# An antibody Fv against the UPF0473 protein EROP_13370

The starting design was an antibody Fv modelled against EROP_13370, a UPF0473 protein from Bacillota.

Target: MLDSNSLYVKDENGEEVKMTILFTFDAPEGAQYVVFQKAGSEDGEIYASRYNDEGELIPIGSDEEWDMVEEVINTFIEDEENAED

Starting design: VH: QVQLVQSGAEVKKPGSSVKVSCKASGGSLKFYAVSWVRQAPGQGLEYLGYINRYNGKTNYNEKFKGRVTITADKSTSTAYMELSSLRSEDTAVYYCARHRIRNPGEKGDIDVWGQGTMVTVSS VL: DVVMTQSPLSLPVTLGQPASISCRSSQSLLDSNGNSLLNWFQQRPGQSPRRLIYKAPNRDSGVPDRFSGSGSGTDFTLKISRVEAEDVGVYYCMQFLANPYTFGQGTKLEIK

The two are predicted to dock like this:
């Protein structure tokens, strides 16, 4: 479930984990994606997921879907770095 | 295609330290964890540790804890690995590698490797 | 540490013949989703490693279909259905279930 800056997911043990949202984006066909990491996480791993209108996370499953998502993430990073200069 | 470009080969004396850089070409490392792996001549691959580029958090292989320092520069999107108190057995090619982004609850894997940096330690 | 054991360590093969490389882990590499957290890498002479198989048995993009991964949990196999000259190199399995990530010893594939 999404709120303004964070979301909660269940880990492999069923425990809720707070995540910090880095950004969101919409694909041309209307699918919605969120990019996030664990709040306060020392491992610093980056995650992505599709989400629905109710804020529920839907796993990204196909190689084609991952390729598109990673392309958007790489573009976002490049644009942010260029804008700071 | 993202490529990882590492700094050039180094020749070092025992007891000194070496710092190897790793930067992305055709992309950025900003949201990626970066791992370091080494390979001594004629031998296999050995994992050193990683850094999360976004928040600077690190995890080290205990074998190297105390001698290895992995860092990142936010402004240049460059990751670094420094190995101190060098010995002849530290002679190896040092690789950086990128972790992929994944679904929550999944472990990351290494998908893109740098070209390697040869570090030779000799007296 | 999770110990990864490859066999054979040296694999001479005649061009056009199949090759098979075994990798065994000291513990199950299954995660809670049923994925085996094992990758296979190819290292050609003088080059950095290249990923072939991710979360076995999934073949990476751009890897020829003569390469296939099989196995689950603790026992894994990389197969090359028909060896070509460009397949010469060292093949490594790597587990990424537990820190530190660990590699098998490598299998050197040579054309005889």
């Amino acid at each position: 479930m999404l709120d303004s800056n964070s979301l909660y997911v269940k880990d492999e043990n069923g425990e809720e984990v707070k995540m910090t949202i880095l950004f969101t984006f919409d694909a041309p066909e209307g699918a919605q994606y969120v990019v996030f990491q664990k709040a306060g996480s020392e491992d610093g791993e980056i995650y992505a997921s599709r989400y629905n209108d109710e804020g529920e996370l839907i796993p990204i499953g196909s190689d084609e879907e991952w390729d598109m998502v990673e392309e958007v993430i790489n573009t976002f990073i490049e644009d942010e770095e260029n804008a700071e200069d | 295609q993202v490529q990882l470009v590492q700094s050039g080969a180094e020749v070092k004396k025992p007891g000194s330290s070496v710092k190897v850089s790793c930067k992305a070409s055709g992309g950025s490392l900003k949201f990626y964890a970066v791992s370091w792996v080494r390979q001594a001549p004629g031998q296999g691959l050995e994992y050193l540790g990683y850094i999360n580029r976004y928040n600077g958090k690190t995890n080290y292989n205990e074998k190297f804890k105390g001698r290895v320092t992995i860092t990142a520069d936010k402004s240049t999107s460059t990751a670094y690995m420094e190995l101190s108190s060098l010995r002849s057995e530290d002679t190896a090619v040092y690789y950086c590698a990128r972790h992929r982004i994944r679904n929550p609850g999944e472990k990351g894997d290494i998908d893109v490797w740098g070209q390697g940096t040869m570090v030779t330690v000799s007296s | 540490d999770v110990v990864m054991t490859q066999s054979p360590l040296s694999l001479p093969v005649t061009l056009g013949q199949p090759a098979s490389i075994s990798c065994r882990s000291s513990q199950s590499l299954l995660d809670s989703n049923g994925n085996s957290l094992l990758n296979w890498f190819q290292q050609r002479p003088g080059q950095s490693p290249r990923r072939l198989i991710y979360k076995a048995p999934n073949r990476d993009s751009g890897v020829p279909d003569r390469f296939s991964g099989s196995g689950s949990g603790t026992d894994f196999t990389l197969k090359i259905s028909r060896v070509e000259a460009e397949d010469v190199g060292v093949y490594y399995c790597m587990q990424f279930l537990a820190n530190p990530y660990t590699f098998g010893q490598g299998t050197k594939l040579e054309i005889k």

All structures here were computer-generated, and every effect on binding was predicted from them rather than measured. Numbering is sequential along each chain; binder residues are marked VH or VL, and unmarked residues are the target's.

The Fv sat mainly on its heavy chain. In CDR-H1, VH Phe31 lay among Leu22, Phe23, Ile46, Phe76 and Ile77, while VH Lys30 paired with Glu80. CDR-H2 covered the loop from Glu42 to Gly44. In CDR-H3, VH Ile101 rested on Ile46, Tyr47 and Ile73, and VH Arg102 made backbone hydrogen bonds with Ile46 and Ala48. VL Tyr54 hydrogen-bonded to Asp63.

## Round 1: VH R100G

The binder with VH R100G was predicted to roughly match the starting design, and the mutation was not kept. This CDR-H3 arginine had only grazed Trp66 and Glu70, and the glycine just brushed Ile46. Nearby, VH Arg102 switched its salt bridge from Glu45 to Glu70. The deleted side chain apparently contributed little in this pose.

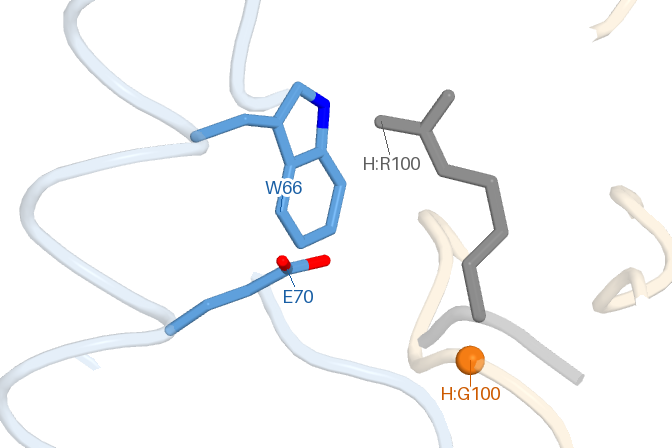
VH R100G near Trp66 and Glu70, with the old side chain gray, the new residue orange and the target's residues blue. Here and below, any dashes link polar atoms that lie close in one sampled model; the text follows the consensus of the predictions, so the two can differ.

## Round 2: VH Y32R

Once the binder acquired VH Y32R, the complex was predicted to be more stable, making this the best design so far. The tyrosine had hydrogen-bonded to Asn74, whereas the arginine formed a salt bridge with Glu70, one helical turn away. The pose shifted, and VH Phe31 gained a backbone hydrogen bond with Ile46. Both the charge pairing and the new seating may have helped.

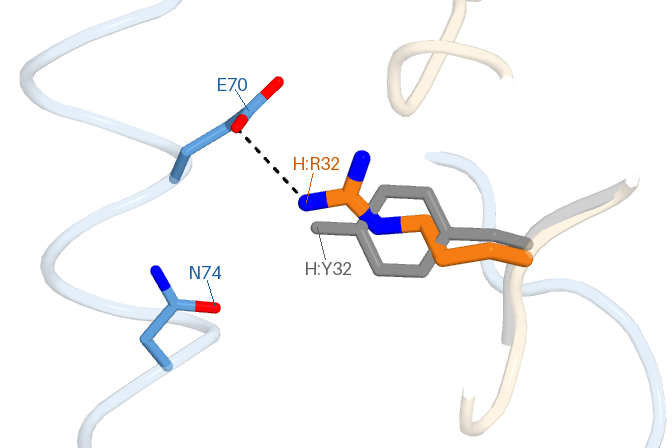
VH Y32R beside Glu70 and Asn74, with the old binder laid onto the new pose.

## Round 3: VH R32K and VH P104A

With VH R32K and VH P104A in place, the modelled binder appeared to fall far short of the best design so far, and both were dropped. VH Arg32 had paired with Glu70, and VH Pro104 had rested on Val9 and Phe36. The variant could not be placed reliably, so there were no new contacts to read. Lysine's shorter reach or the loss of the rigid proline ring could have been responsible.

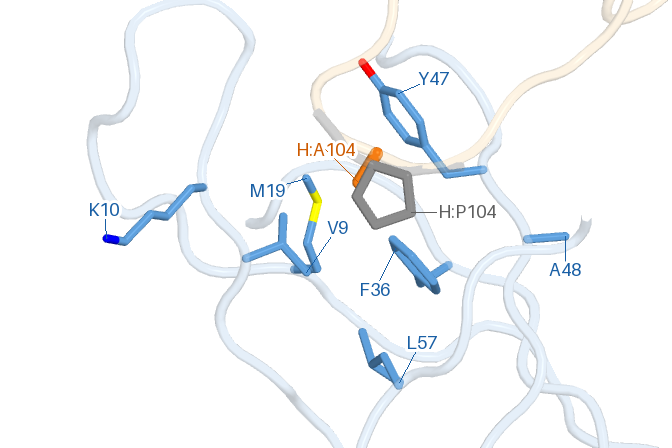
VH P104A with surrounding target residues, including Val9, Phe36 and Tyr47.

## Round 4: VH A33E and VH Y54R

The binder with VH A33E and VH Y54R was predicted to underperform the best design so far and was set aside. VH Ala33 had sat against Glu45, so the glutamate put one negative charge beside another. VH Tyr54 had covered a broad patch including Val17, Met19, Lys38 and Tyr47, while the arginine only skimmed Lys38 and its surroundings. Repulsion and lost packing were both plausible causes.

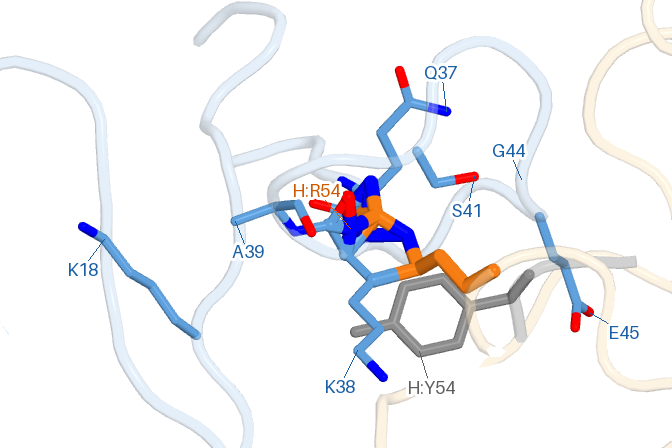
VH Y54R near Gln37, Lys38, Ser41, Gly44 and Glu45.

## Round 5: VH F31V and VL Y54H

Given VH F31V and VL Y54H, the complex was expected to be far less stable, and neither was kept. VH Phe31 had lain against Asp43, Ile46 and Ile77, and the framework residue VL Tyr54 against Asp63. No dependable binding mode emerged for the variant. Valine may have been too short to replace the ring, but the light-chain mutation could also have done the damage.

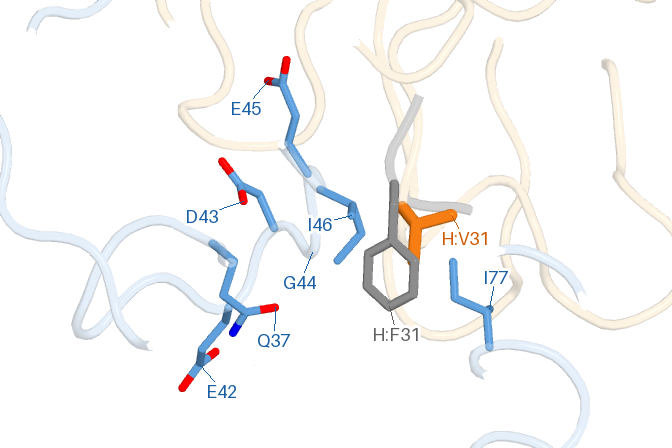
VH F31V near Asp43, Ile46 and Ile77.

## Round 6: VH F31Y

With VH F31Y in place, the binder was predicted to outbind the best design so far by a wide margin, and replaced it. Tyrosine preserved the packing on Asp43, Ile46 and Ile77 and the backbone bond with Ile46. It also reached Glu80, touching it and forming a hydrogen bond. Elsewhere, VH Lys74 gained a salt bridge with Glu42. A ring with a polar tip seemed to suit this hydrophobic patch with its acidic rim.

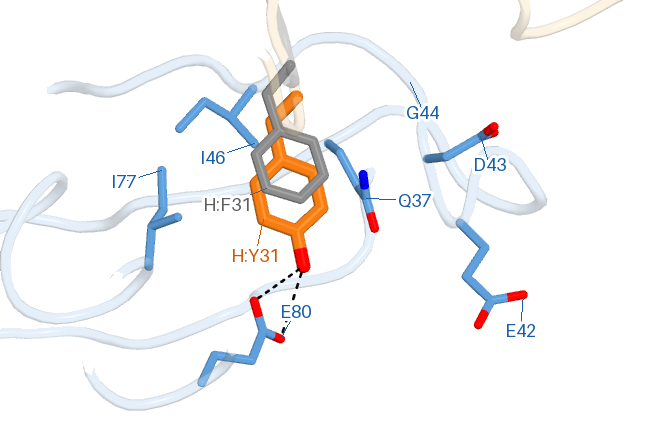
VH F31Y among Asp43, Ile46, Ile77 and Glu80.

## Round 7: VH I101F and VL D60A

The binder with VH I101F and VL D60A was computed to outbind the best design so far, and both were carried forward. Like the isoleucine, VH Phe101 contacted Ile46, Trp66, Glu70 and Ile73; it gave up Tyr47 and added a hydrogen bond from its backbone to Glu70. VL Asp60 had had no consistent partner, and the alanine lightly touched Asp63. The larger ring may have filled its site better, or removing an acid near Asp63 may have eased repulsion.

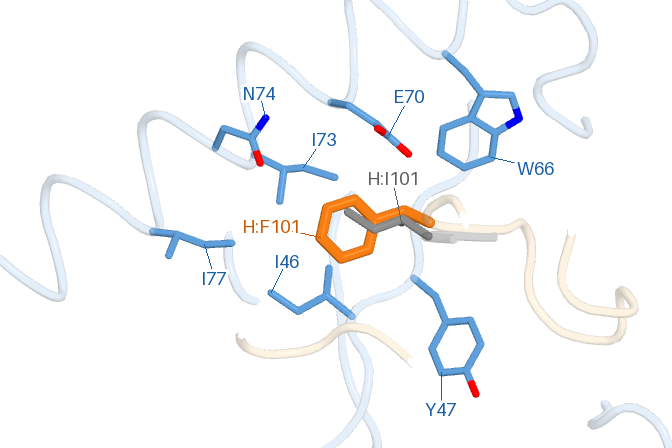
VH I101F among Ile46, Trp66, Glu70 and Ile73.

## Round 8: VH A33R and VH Y54S

On acquiring VH A33R and VH Y54S, the binder was predicted to form a more stable complex and became the best design so far. Where alanine had scarcely reached Glu45, VH Arg33 formed salt bridges with Glu12 and Glu45. VH Ser54 surrendered most of the tyrosine's packing but kept Lys38 and hydrogen-bonded to the Glu45 backbone. VH Arg53 also paired with Asp43, and VH Gly105 gained a backbone bond with Lys10. Together with round 4, this suggested a preference for positive charge at VH position 33, though neither round isolated it.

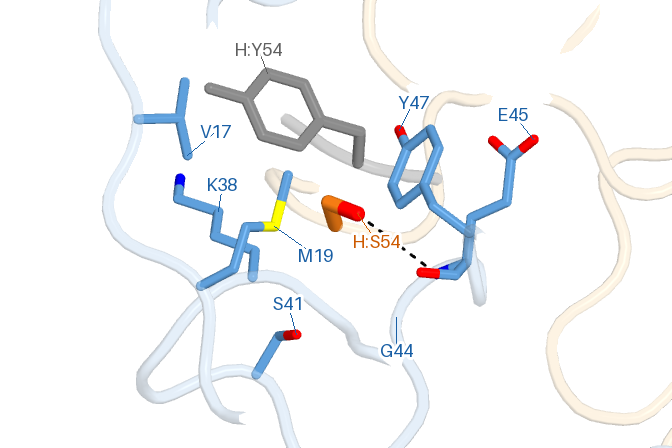
VH Y54S near Val17, Met19, Lys38, Glu45 and Tyr47.

## Round 9: VH Y31F

With the reversion VH Y31F in place, the modelled binder appeared to match the best design so far, and the tyrosine stayed. Phenylalanine held on to Asp43, Ile46 and Ile77 but lost Glu80, and the salt bridges from VH Lys30 to Glu80 and VH Arg53 to Asp43 disappeared. The contacts did not explain why this cost so little after the large gain in round 6. Perhaps the intervening mutations had made the hydroxyl dispensable.

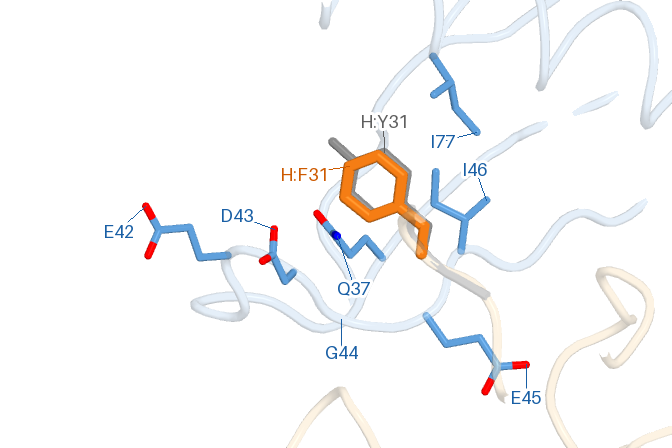
VH Y31F beside Asp43, Ile46 and Ile77.

## Round 10: VH G105P

The binder with VH G105P was predicted to underperform the best design so far severely and was discarded. Proline lay against Asp11 and Glu12, but the glycine's backbone hydrogen bond with Lys10 was gone. VH Tyr31 also lost its backbone bond with Ile46, and VH Arg33 its bridge to Glu12. Proline has no amide hydrogen and restricts the backbone, so it probably distorted CDR-H3 and unsettled the neighboring loop.

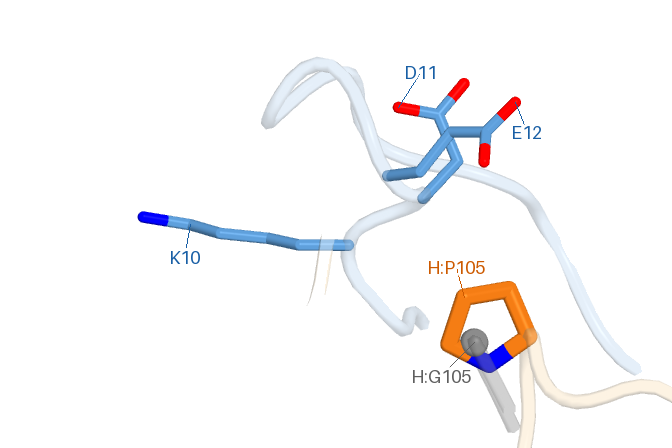
VH G105P beside Lys10, Asp11 and Glu12.

## Round 11: VH Y31L and VH R100V

After VH Y31L and VH R100V, the complex was expected to be much less stable, and neither was retained. Leucine kept none of the tyrosine's hold on the Ile46 and Ile77 patch. VH Arg100 had by now come to rest on Trp66 and pair with Asp63, Asp67 and Glu70, whereas valine found no lasting contact. Its dispensability in round 1 might therefore no longer have applied, and either loss could have mattered.

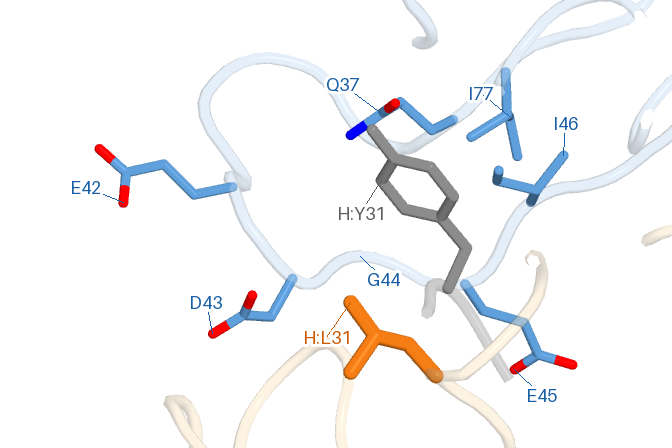
VH Y31L near Asp43, Ile46 and Ile77.

## Round 12: VH S28R and VH P104Y

With VH S28R and VH P104Y in place, the modelled binder appeared weaker than the best design so far and was not taken forward. VH position 28 traded a hydrogen bond to Glu81 for packing on Asn74. VH Tyr104 added Met19 and Tyr47 to the proline's contacts with Val9 and Phe36. However, the salt bridges from VH Lys30 to Glu84 and VH Arg33 to Glu12 were lost, suggesting that the extra bulk came at the expense of charge pairing.

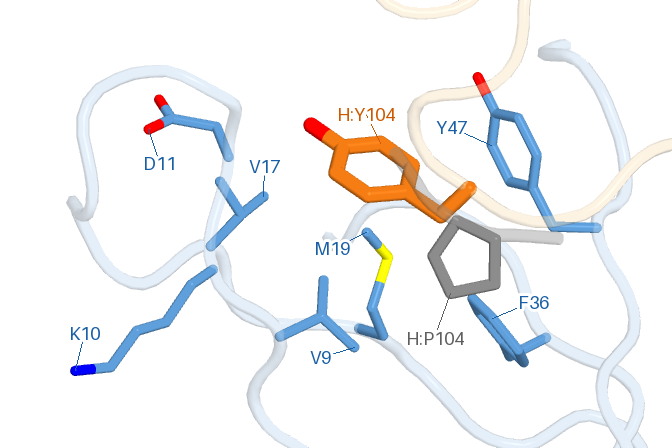
VH P104Y among Val9, Met19, Phe36 and Tyr47.

## Round 13: VH Y31S and VH R53Y

The binder with VH Y31S and VH R53Y was computed to underperform the best design so far, and both were dropped. Serine touched Glu45 and Ile46 and hydrogen-bonded to the Gly44 backbone, but no longer reached Ile77 or Glu80. VH Arg53 had held Asp43 by a salt bridge and a hydrogen bond to its backbone, while VH Tyr53 engaged nothing consistently. The missing ring, the missing charge or both could explain the result.

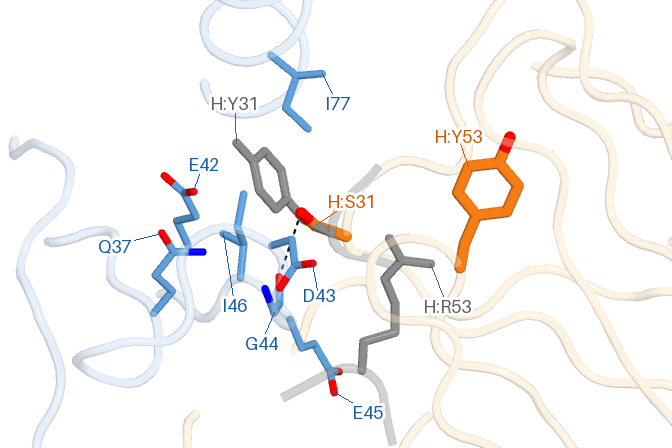
VH Y31S and VH R53Y near Asp43, Gly44, Glu45, Ile46 and Ile77.

## Round 14: VL A60E

When the binder acquired VL A60E, the complex was predicted to be about as stable as before, so the alanine remained. It had only brushed Asp63, and the glutamate had no regular partner. VH Arg100 and VH Phe101 lost contact with Trp66, and the former its bridge to Glu70, at no evident cost. Tolerance of an acid here hinted, without proving it, that round 7 owed more to VH I101F.

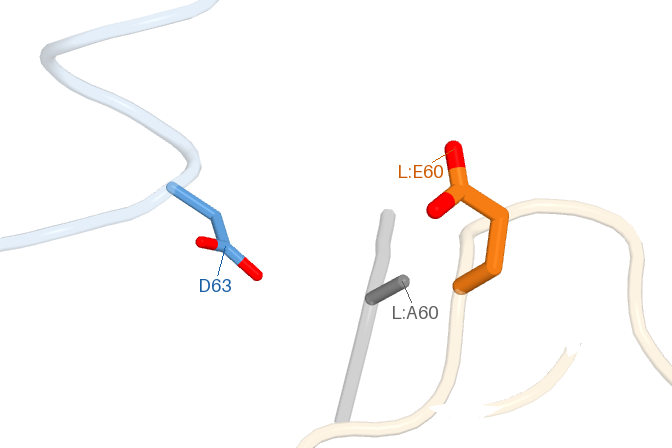
VL A60E near Asp63.

## Round 15: VH R102Q

With VH R102Q in place, the binder was predicted to fall behind the best design so far, and the arginine stayed. Glutamine preserved the packing on Tyr47 and the backbone bond with Ala48, but replaced the salt bridges to Glu12 and Glu45 with hydrogen bonds to Glu45 and the Ile46 backbone. VH Arg33 also lost Glu12, and VH Tyr31 its backbone bond with Ile46. A neutral amide seemed a poor substitute for a cation between these acids.

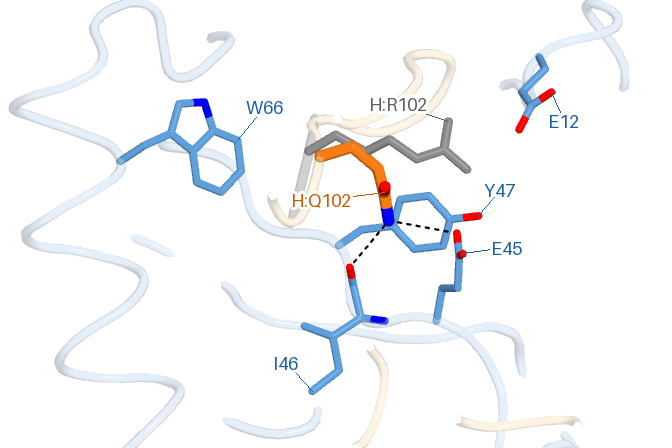
VH R102Q among Glu12, Glu45, Ile46 and Tyr47.

## The final design and what the target wants

The overall best was the design from round 8, carrying VH F31Y, Y32R, A33R, Y54S and I101F together with VL D60A. It was predicted to bind far better than the start, and its interface was modelled with confidence.

Final design: VH: QVQLVQSGAEVKKPGSSVKVSCKASGGSLKYRRVSWVRQAPGQGLEYLGYINRSNGKTNYNEKFKGRVTITADKSTSTAYMELSSLRSEDTAVYYCARHRFRNPGEKGDIDVWGQGTMVTVSS VL: DVVMTQSPLSLPVTLGQPASISCRSSQSLLDSNGNSLLNWFQQRPGQSPRRLIYKAPNRASGVPDRFSGSGSGTDFTLKISRVEAEDVGVYYCMQFLANPYTFGQGTKLEIK

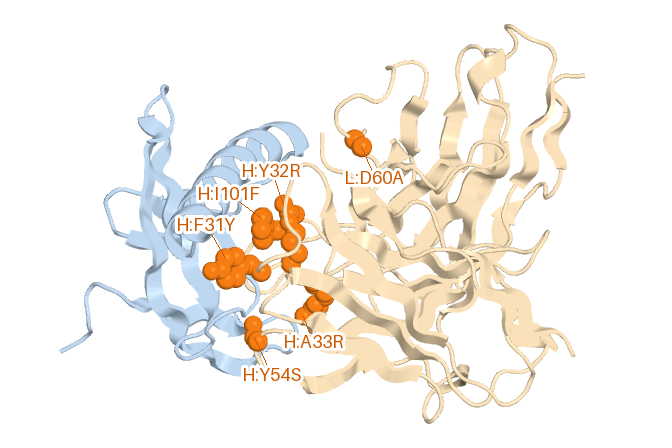
The final complex, with the target pale blue, the binder pale orange and the side chains that differ from the start as orange spheres.

The predictions favored aromatic rings on the target's hydrophobic patch: tyrosine or, in the final background, phenylalanine at VH 31 against Ile46 and Ile77, and probably phenylalanine at VH 101 against Ile46 and Ile73. Around these they favored arginines facing acids, most clearly VH Arg32 at Glu70 and VH Arg102 at Glu12 and Glu45. VH Arg33, VH Arg53 and VH Arg100 fitted the same pattern, though their support came only from paired mutations. Backbone pairing from VH 31 to Ile46 and from VH Gly105 to Lys10 also looked worth preserving.

The predictions argued against proline at VH 105 and against losing the charge at VH 102. Less directly, they disfavored small or aliphatic residues at VH 31, an acid at VH 33 and replacing VH Pro104. Overall, they favored an aromatic center ringed by well-placed positive charges, on loops able to meet the target's backbone.